Target, a bacterial DUF2442 domain-containing protein: MGNPAWVVKKVIPRKDYTLLLTFEDGKQGVYDFRPNLSRPIFRKQQNIDFFMQAKAVYGSVVWPDDSDIAPEHLYEKSIRVAEF

Starting minibinder: SRVERALKRFIDSGNYLLRYGLEPKLRRIYRKLRDDVLKAINEIEDEEERKRYMELFLEIYEKIEEELEKKFGQ

All structures and binding outcomes here were predicted by computer, not measured.

## Variant 1

The binder's leucine 26 was mutated to tyrosine, aspartate 35 to glutamate and phenylalanine 72 to arginine. Asp35 had rested on target Tyr58, and Phe72 had grazed target Arg39. Computed binding was essentially unchanged, so the starting design remained the template. Glu35 kept the Tyr58 contact and the other two found no steady partner, while binder Arg27 lost a hydrogen bond to target Asp68's backbone.

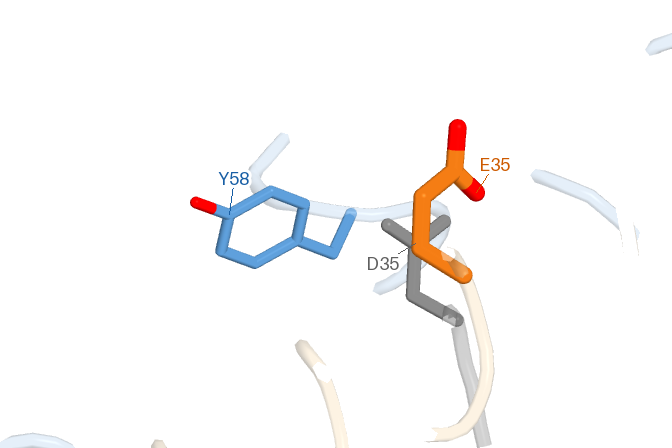
Aspartate 35 (old side chain, gray) to glutamate (new, orange), with target Tyr58 (blue). The close-ups each come from a single predicted structure, whose polar contacts are dashed; a bond that most other predictions lack is treated as absent in the text.

## Variant 2

Leucine 22 went to lysine, arginine 34 to tyrosine and arginine 50 to proline. Arg34, the only one firmly engaged, had hydrogen-bonded to target Ser60 and lain against target Pro71. This was a poorer predicted binder, with no reliable pose. Tyrosine may have fitted badly there, or proline may have distorted helix 3.

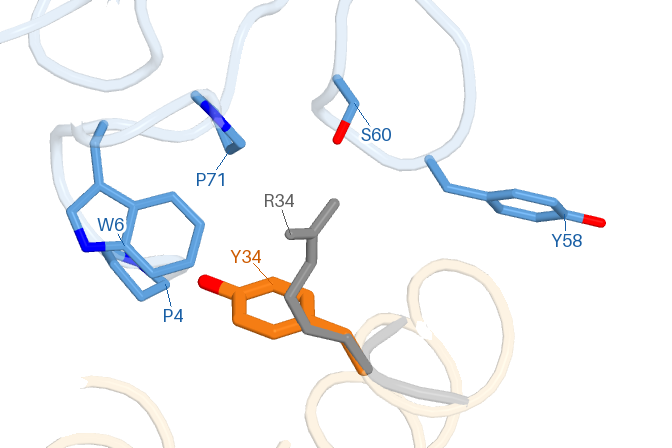
Arginine 34 to tyrosine, overlaid on the template's pose, with target Trp6, Ser60 and Pro71.

## Variant 3

The mutations were arginine 31 to histidine, arginine 50 to aspartate and glutamine 74 to glutamate. Arg31 had touched target Val62 and formed salt bridges with target Asp66 and Asp68; the others were peripheral. Computed binding went down, and the binder's placement became uncertain. Histidine, shorter and mostly neutral, probably could not bridge the aspartates.

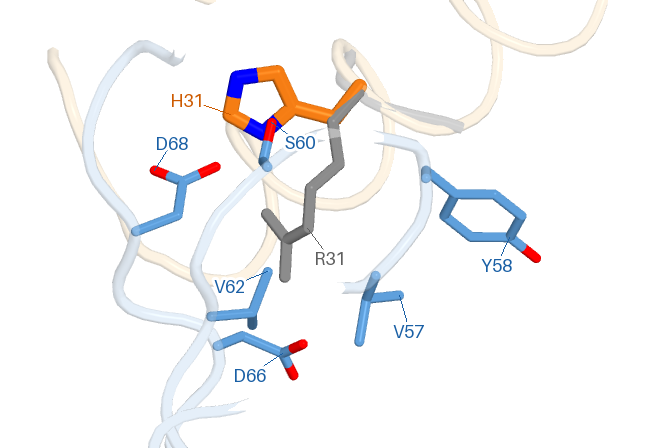
Arginine 31 to histidine, overlaid on the template's pose, with target Val62, Asp66 and Asp68.

## Variant 4

Glycine 14 was changed to alanine and phenylalanine 72 to arginine. Only Phe72 had reached the target, brushing its Arg39. Computed binding fell, and no clear pose emerged. The contacts did not explain why.

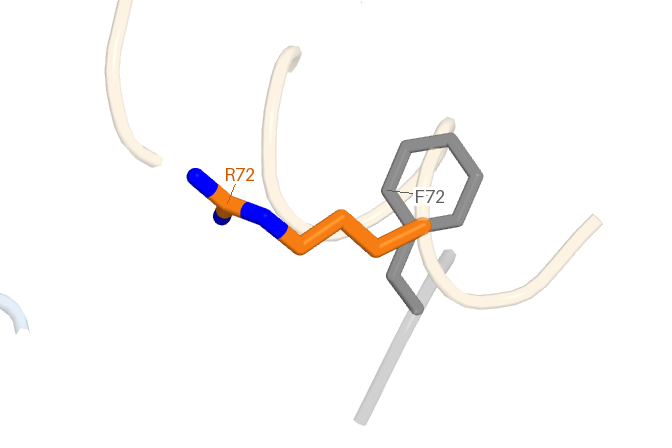
Phenylalanine 72 to arginine, with no target residue near enough to draw.

## Variant 5

Proline 24 went to lysine and arginine 28 to valine. Pro24 had skimmed target Asp65 and Asp66, and Arg28 had formed a salt bridge with the latter. The result was a poorer predicted binder that could not be placed confidently. Losing that charge pair was a plausible cause.

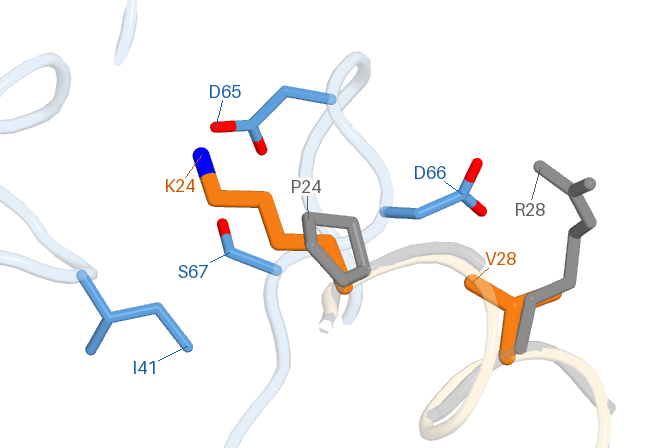
Proline 24 to lysine and arginine 28 to valine, overlaid on the template's pose, with target Asp65 and Asp66.

## Variant 6

This variant took arginine 31 to proline and glutamate 47 to methionine. Arg31 had bridged target Asp66 and Asp68, whereas Glu47 had no steady partner. Computed binding dropped, leaving no dependable pose. Proline removed the charge and, lacking a backbone NH, probably disturbed helix 2.

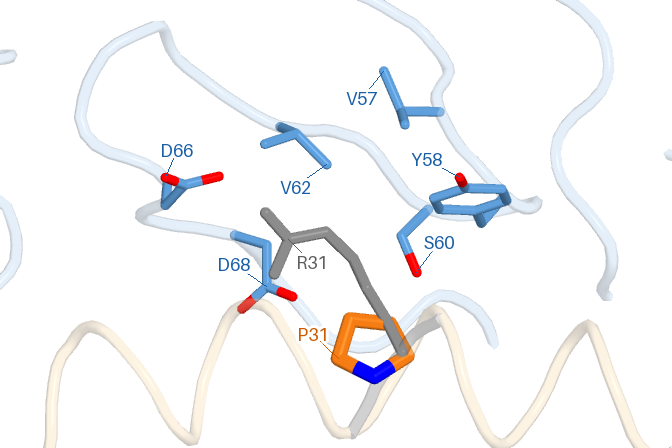
Arginine 31 to proline, overlaid on the template's pose, with target Val62, Asp66 and Asp68.

## Variant 7

Arginine 9 was mutated to glutamate, aspartate 35 to glutamate and glutamate 62 to lysine. Only Asp35 had a steady contact, with target Tyr58. This was a better predicted binder and became the template. Glu35 stayed on Tyr58, joined by binder Arg31, while binder Arg34 left target Pro71. Glu35 had brought no evident gain in variant 1, so the charge reversals away from the interface may have contributed.

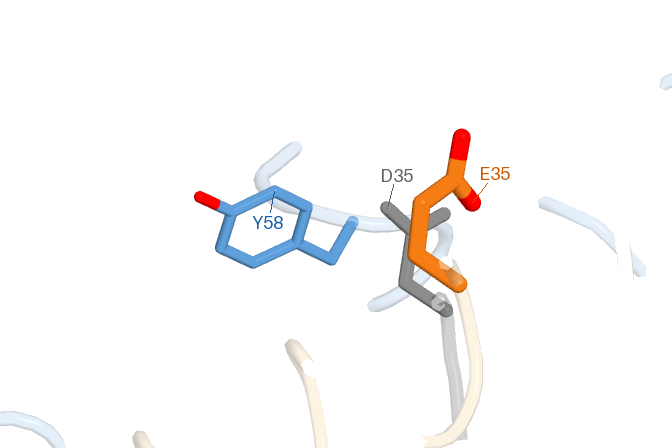
Aspartate 35 to glutamate, with target Tyr58.

## Variant 8

Leucine 17 went to alanine and phenylalanine 72 to arginine; neither had steadily touched the target. Computed binding declined. Arg72 settled against target Ile41, and target Arg39 traded a hydrogen bond with binder Gly73's backbone for a salt bridge with binder Glu69. These shifts offered no clear explanation.

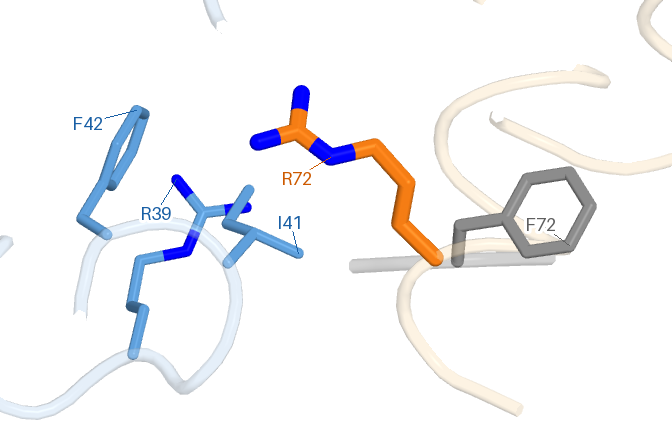
Phenylalanine 72 to arginine, with target Arg39, Ile41 and Phe42.

## Variant 9

The mutations were arginine 27 to tyrosine, arginine 28 to asparagine and asparagine 42 to histidine. The arginines had paired with target Asp68 and Asp66 respectively, and Asn42 had hydrogen-bonded to target Asn3. Computed binding fell sharply, and the pose was unresolved. Removing two positive charges facing the acidic loop was the likeliest reason.

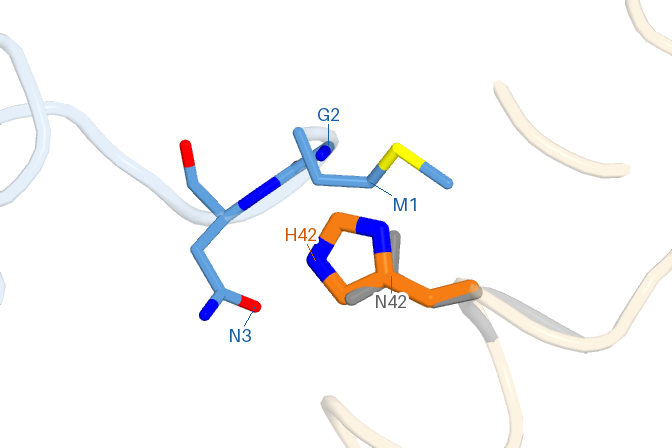
Asparagine 42 to histidine, overlaid on the template's pose, with target Met1, Gly2 and Asn3.

## Variant 10

Leucine 17 was changed to alanine and glutamate 65 to alanine. Leu17 had no steady contact, while Glu65 had sat near target Glu72. Computed binding rose greatly, and both mutations entered the template. Ala65 only grazed Glu72, and binder Arg34 regained target Pro71. Relief of repulsion between the two carboxylates was the probable reason, although neither mutation was tested alone.

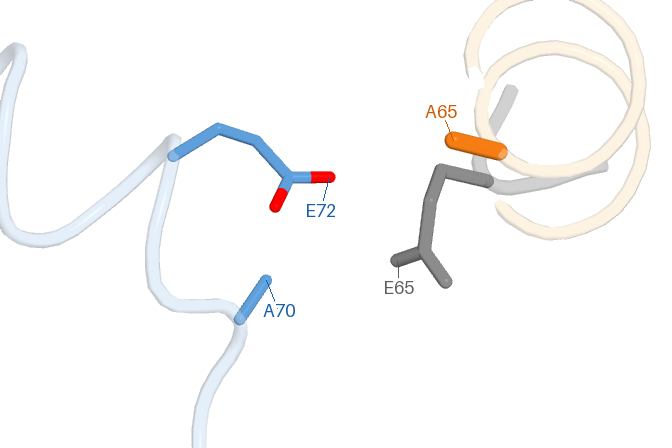
Glutamate 65 to alanine, with target Ala70 and Glu72.

## Variant 11

Proline 24 went to arginine and tyrosine 61 to arginine. Pro24 had leaned on target Asp66; Tyr61 had lain against target Trp6 and hydrogen-bonded to target Glu72. The variant was a far poorer predicted binder. Arg24 engaged target Asp65 and Asp66, and Arg61 touched Trp6 and paired with Glu72, but binder Arg34 lost target Trp6 and Pro71. The new polar contacts perhaps could not replace the fit of an aromatic ring.

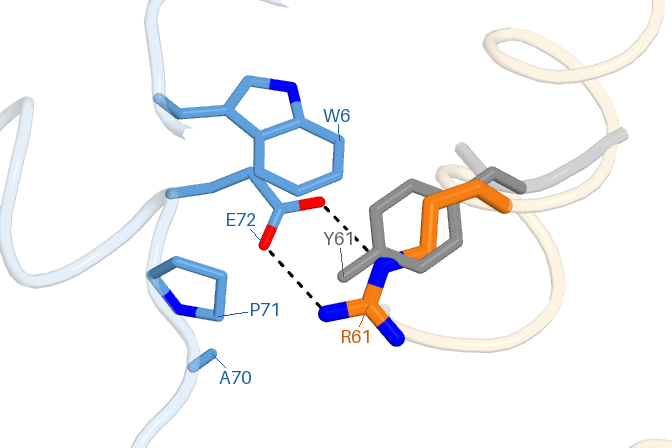
Tyrosine 61 to arginine, with target Trp6, Pro71 and Glu72.

## Variant 12

This variant took valine 3, outside the interface, to isoleucine and glutamate 35, on target Tyr58, to serine. Computed binding went down. Ser35 still touched Tyr58, but binder Arg34 lost its hydrogen bond to that residue's backbone, suggesting that the acidic side chain had helped position its neighbour.

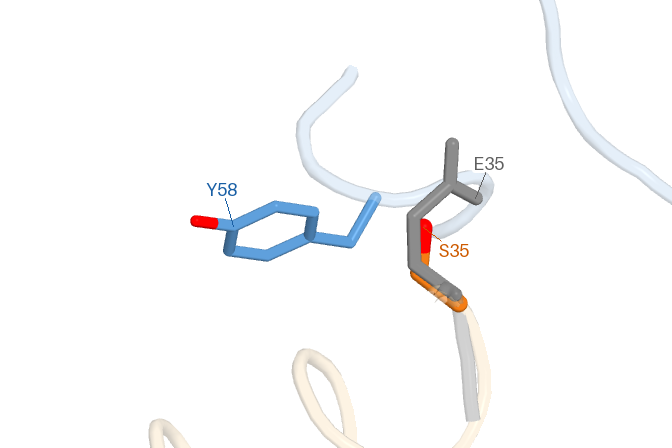
Glutamate 35 to serine, with target Tyr58.

## Variant 13

Glutamate 47 was mutated to tryptophan and methionine 54 to tyrosine. Glu47 had brushed target Met1, and Met54 had rested on target Pro4. A much poorer predicted binder resulted, without a trustworthy pose. The bulky rings may have crowded the target's N-terminal segment.

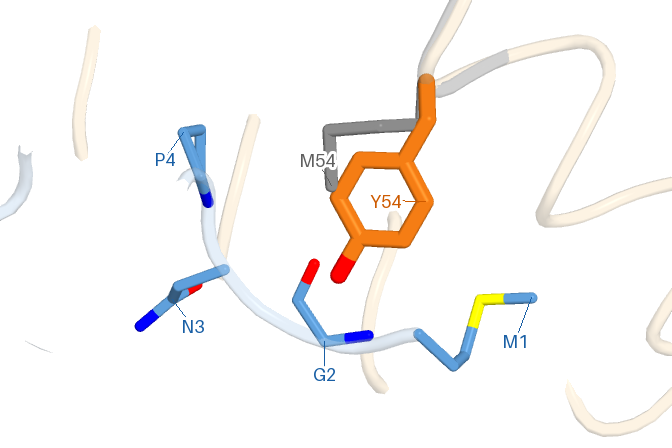
Methionine 54 to tyrosine, overlaid on the template's pose, with target Met1 through Pro4.

## Variant 14

Arginine 5 went to glutamate, glutamate 49 to leucine and phenylalanine 72 to arginine. None had held a steady target contact. Computed binding dropped steeply. Arg72 formed a salt bridge with target Asp68 but approached the like-charged target Arg39. Binder Gly73 lost Arg39, and binder Arg34 lost target Pro71. The contacts could not show which mutation was responsible.

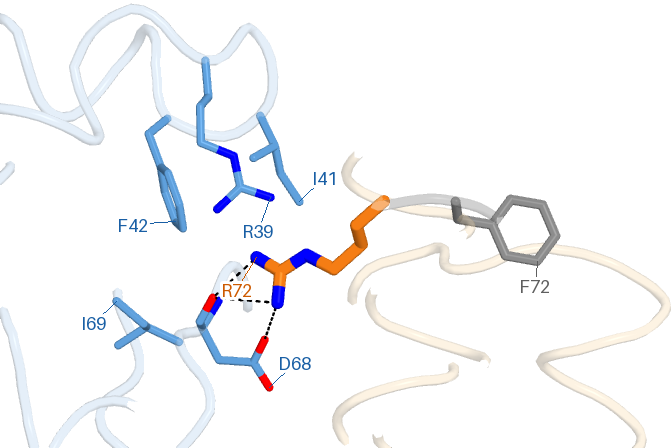
Phenylalanine 72 to arginine, with target Arg39, Ile41 and Asp68.

## Variant 15

The mutations were arginine 31 to glutamine, arginine 34 to glutamine and arginine 50 to tyrosine. Arg31 had bridged the target's aspartates, Arg34 had hydrogen-bonded to its Ser60 and Tyr58 backbone, and Arg50 had grazed its Met1. Computed binding was far lower, with no settled pose. Glutamine can donate hydrogen bonds, but arginine's charge and reach were probably missed.

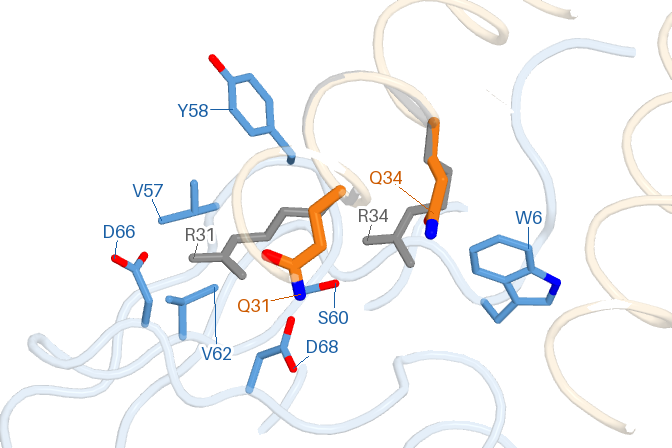
Arginines 31 and 34 to glutamine, overlaid on the template's pose, with target Tyr58, Ser60, Asp66 and Asp68.

## Variant 16

Arginine 27 was changed to asparagine, asparagine 42 to tyrosine and leucine 58 to lysine. Their main target partners had been Asp68, Asn3 and Pro4 respectively. This was a much poorer predicted binder, and its placement was uncertain. A lost salt bridge, a disrupted hydrogen bond or a charge at a nonpolar contact could each have contributed.

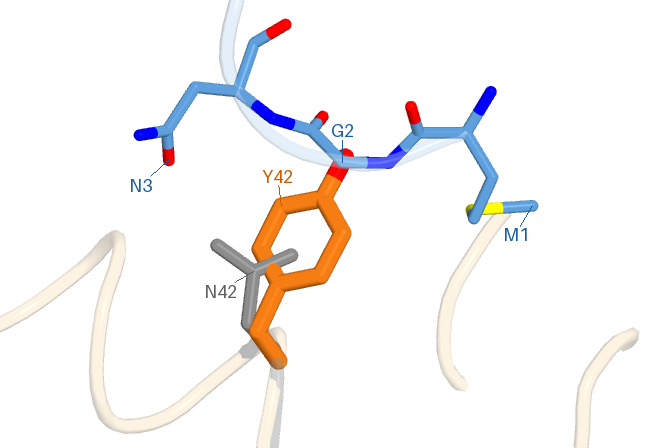
Asparagine 42 to tyrosine, overlaid on the template's pose, with target Met1, Gly2 and Asn3.

## Variant 17

Arginine 28 went to leucine, glutamate 35 to serine and glycine 73 to glutamate. They had contacted target Asp66, Tyr58 and Arg39 respectively. Computed binding plunged. Leu28 joined Ser35 on Tyr58, Glu73 only brushed Arg39, and binder Arg34 again lost its Tyr58 hydrogen bond. The missing Asp66 salt bridge probably compounded the loss seen in variant 12.

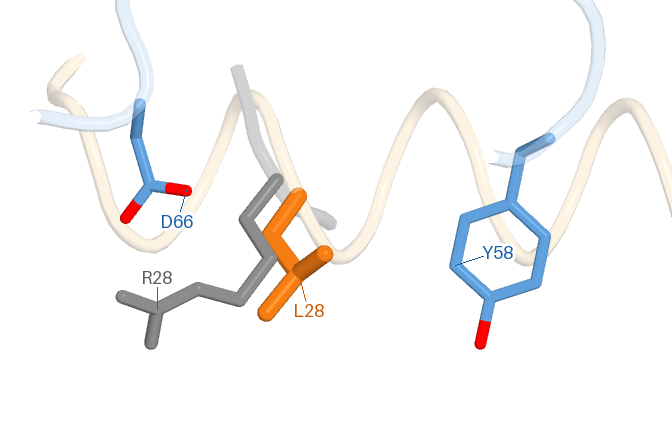
Arginine 28 to leucine, with target Tyr58 and Asp66.

## Variant 18

This variant took leucine 22 to valine, glutamate 23 to methionine and phenylalanine 72 to arginine. None had a steady target partner. Computed binding went up, making this the template. Arg72 lay against target Ile41 and bonded to target Asp68's side chain and backbone despite nearby target Arg39, while binder Glu69 reached target Ala70. Variant 14 had shown similar Arg72 bonds and the same losses at binder Arg34 and Gly73, so the accompanying mutations probably made the difference. Val22 and Met23 made no steady contact, but removing Glu23's charge may have suited the acidic target surface.

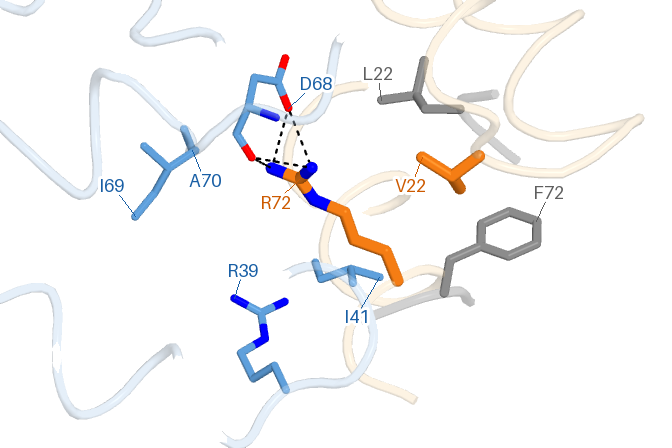
Phenylalanine 72 to arginine and leucine 22 to valine, the old binder overlaid on the new pose, with target Arg39, Ile41 and Asp68.

## Variant 19

Arginine 31 was mutated to phenylalanine and arginine 72 to alanine. Both had paired with target Asp68, and Arg31 with target Asp66 too. The outcome was a far poorer predicted binder with no reliable pose, probably because neither replacement could form a salt bridge.

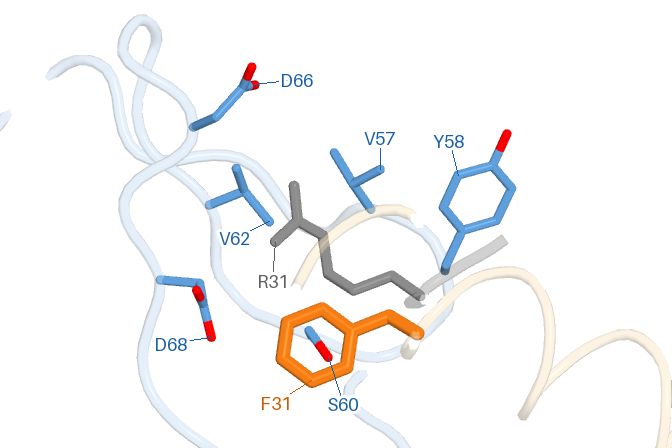
Arginine 31 to phenylalanine, with target Val62, Asp66 and Asp68.

## What the predictions favored

The best design was variant 18, which also carried the mutations of variants 7 and 10. It was a far better predicted binder than the start, with a confidently modelled interface.

Final sequence: SRVERALKEFIDSGNYALRYGVMPKLRRIYRKLREDVLKAINEIEDEEERKRYMELFLEIYKKIAEELEKKRGQ

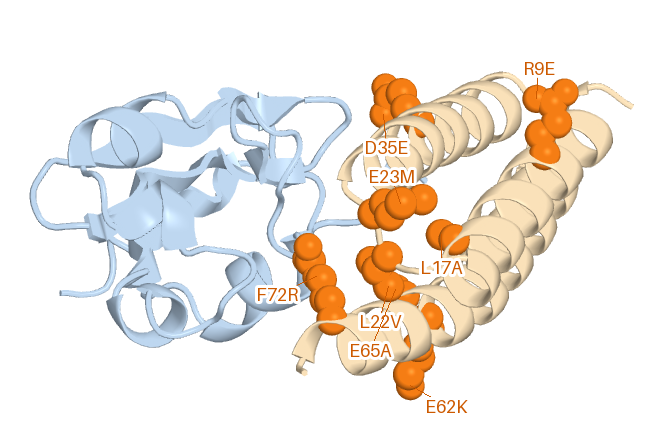
The final complex, with the target pale blue, the binder pale orange and side chains differing from the start as orange spheres.

The predictions favored arginines at binder positions 27, 28 and 31, facing target Asp66 and Asp68, and at 34, hydrogen-bonding to target Ser60 and the Tyr58 backbone. Every variant replacing one fared worse, though always alongside other mutations. A further arginine at 72 depended on context.

Elsewhere they favored an acidic residue at 35 against target Tyr58, tyrosine at 61 against target Trp6 and Glu72, asparagine at 42 for target Asn3, and nonpolar Leu38, Met54 and Leu58 around target Pro4. Position 65 appeared best small and neutral. The predictions argued against negative charge beside target Glu72 and, more tentatively, against new prolines in the helices and bulky rings near the target's N-terminus.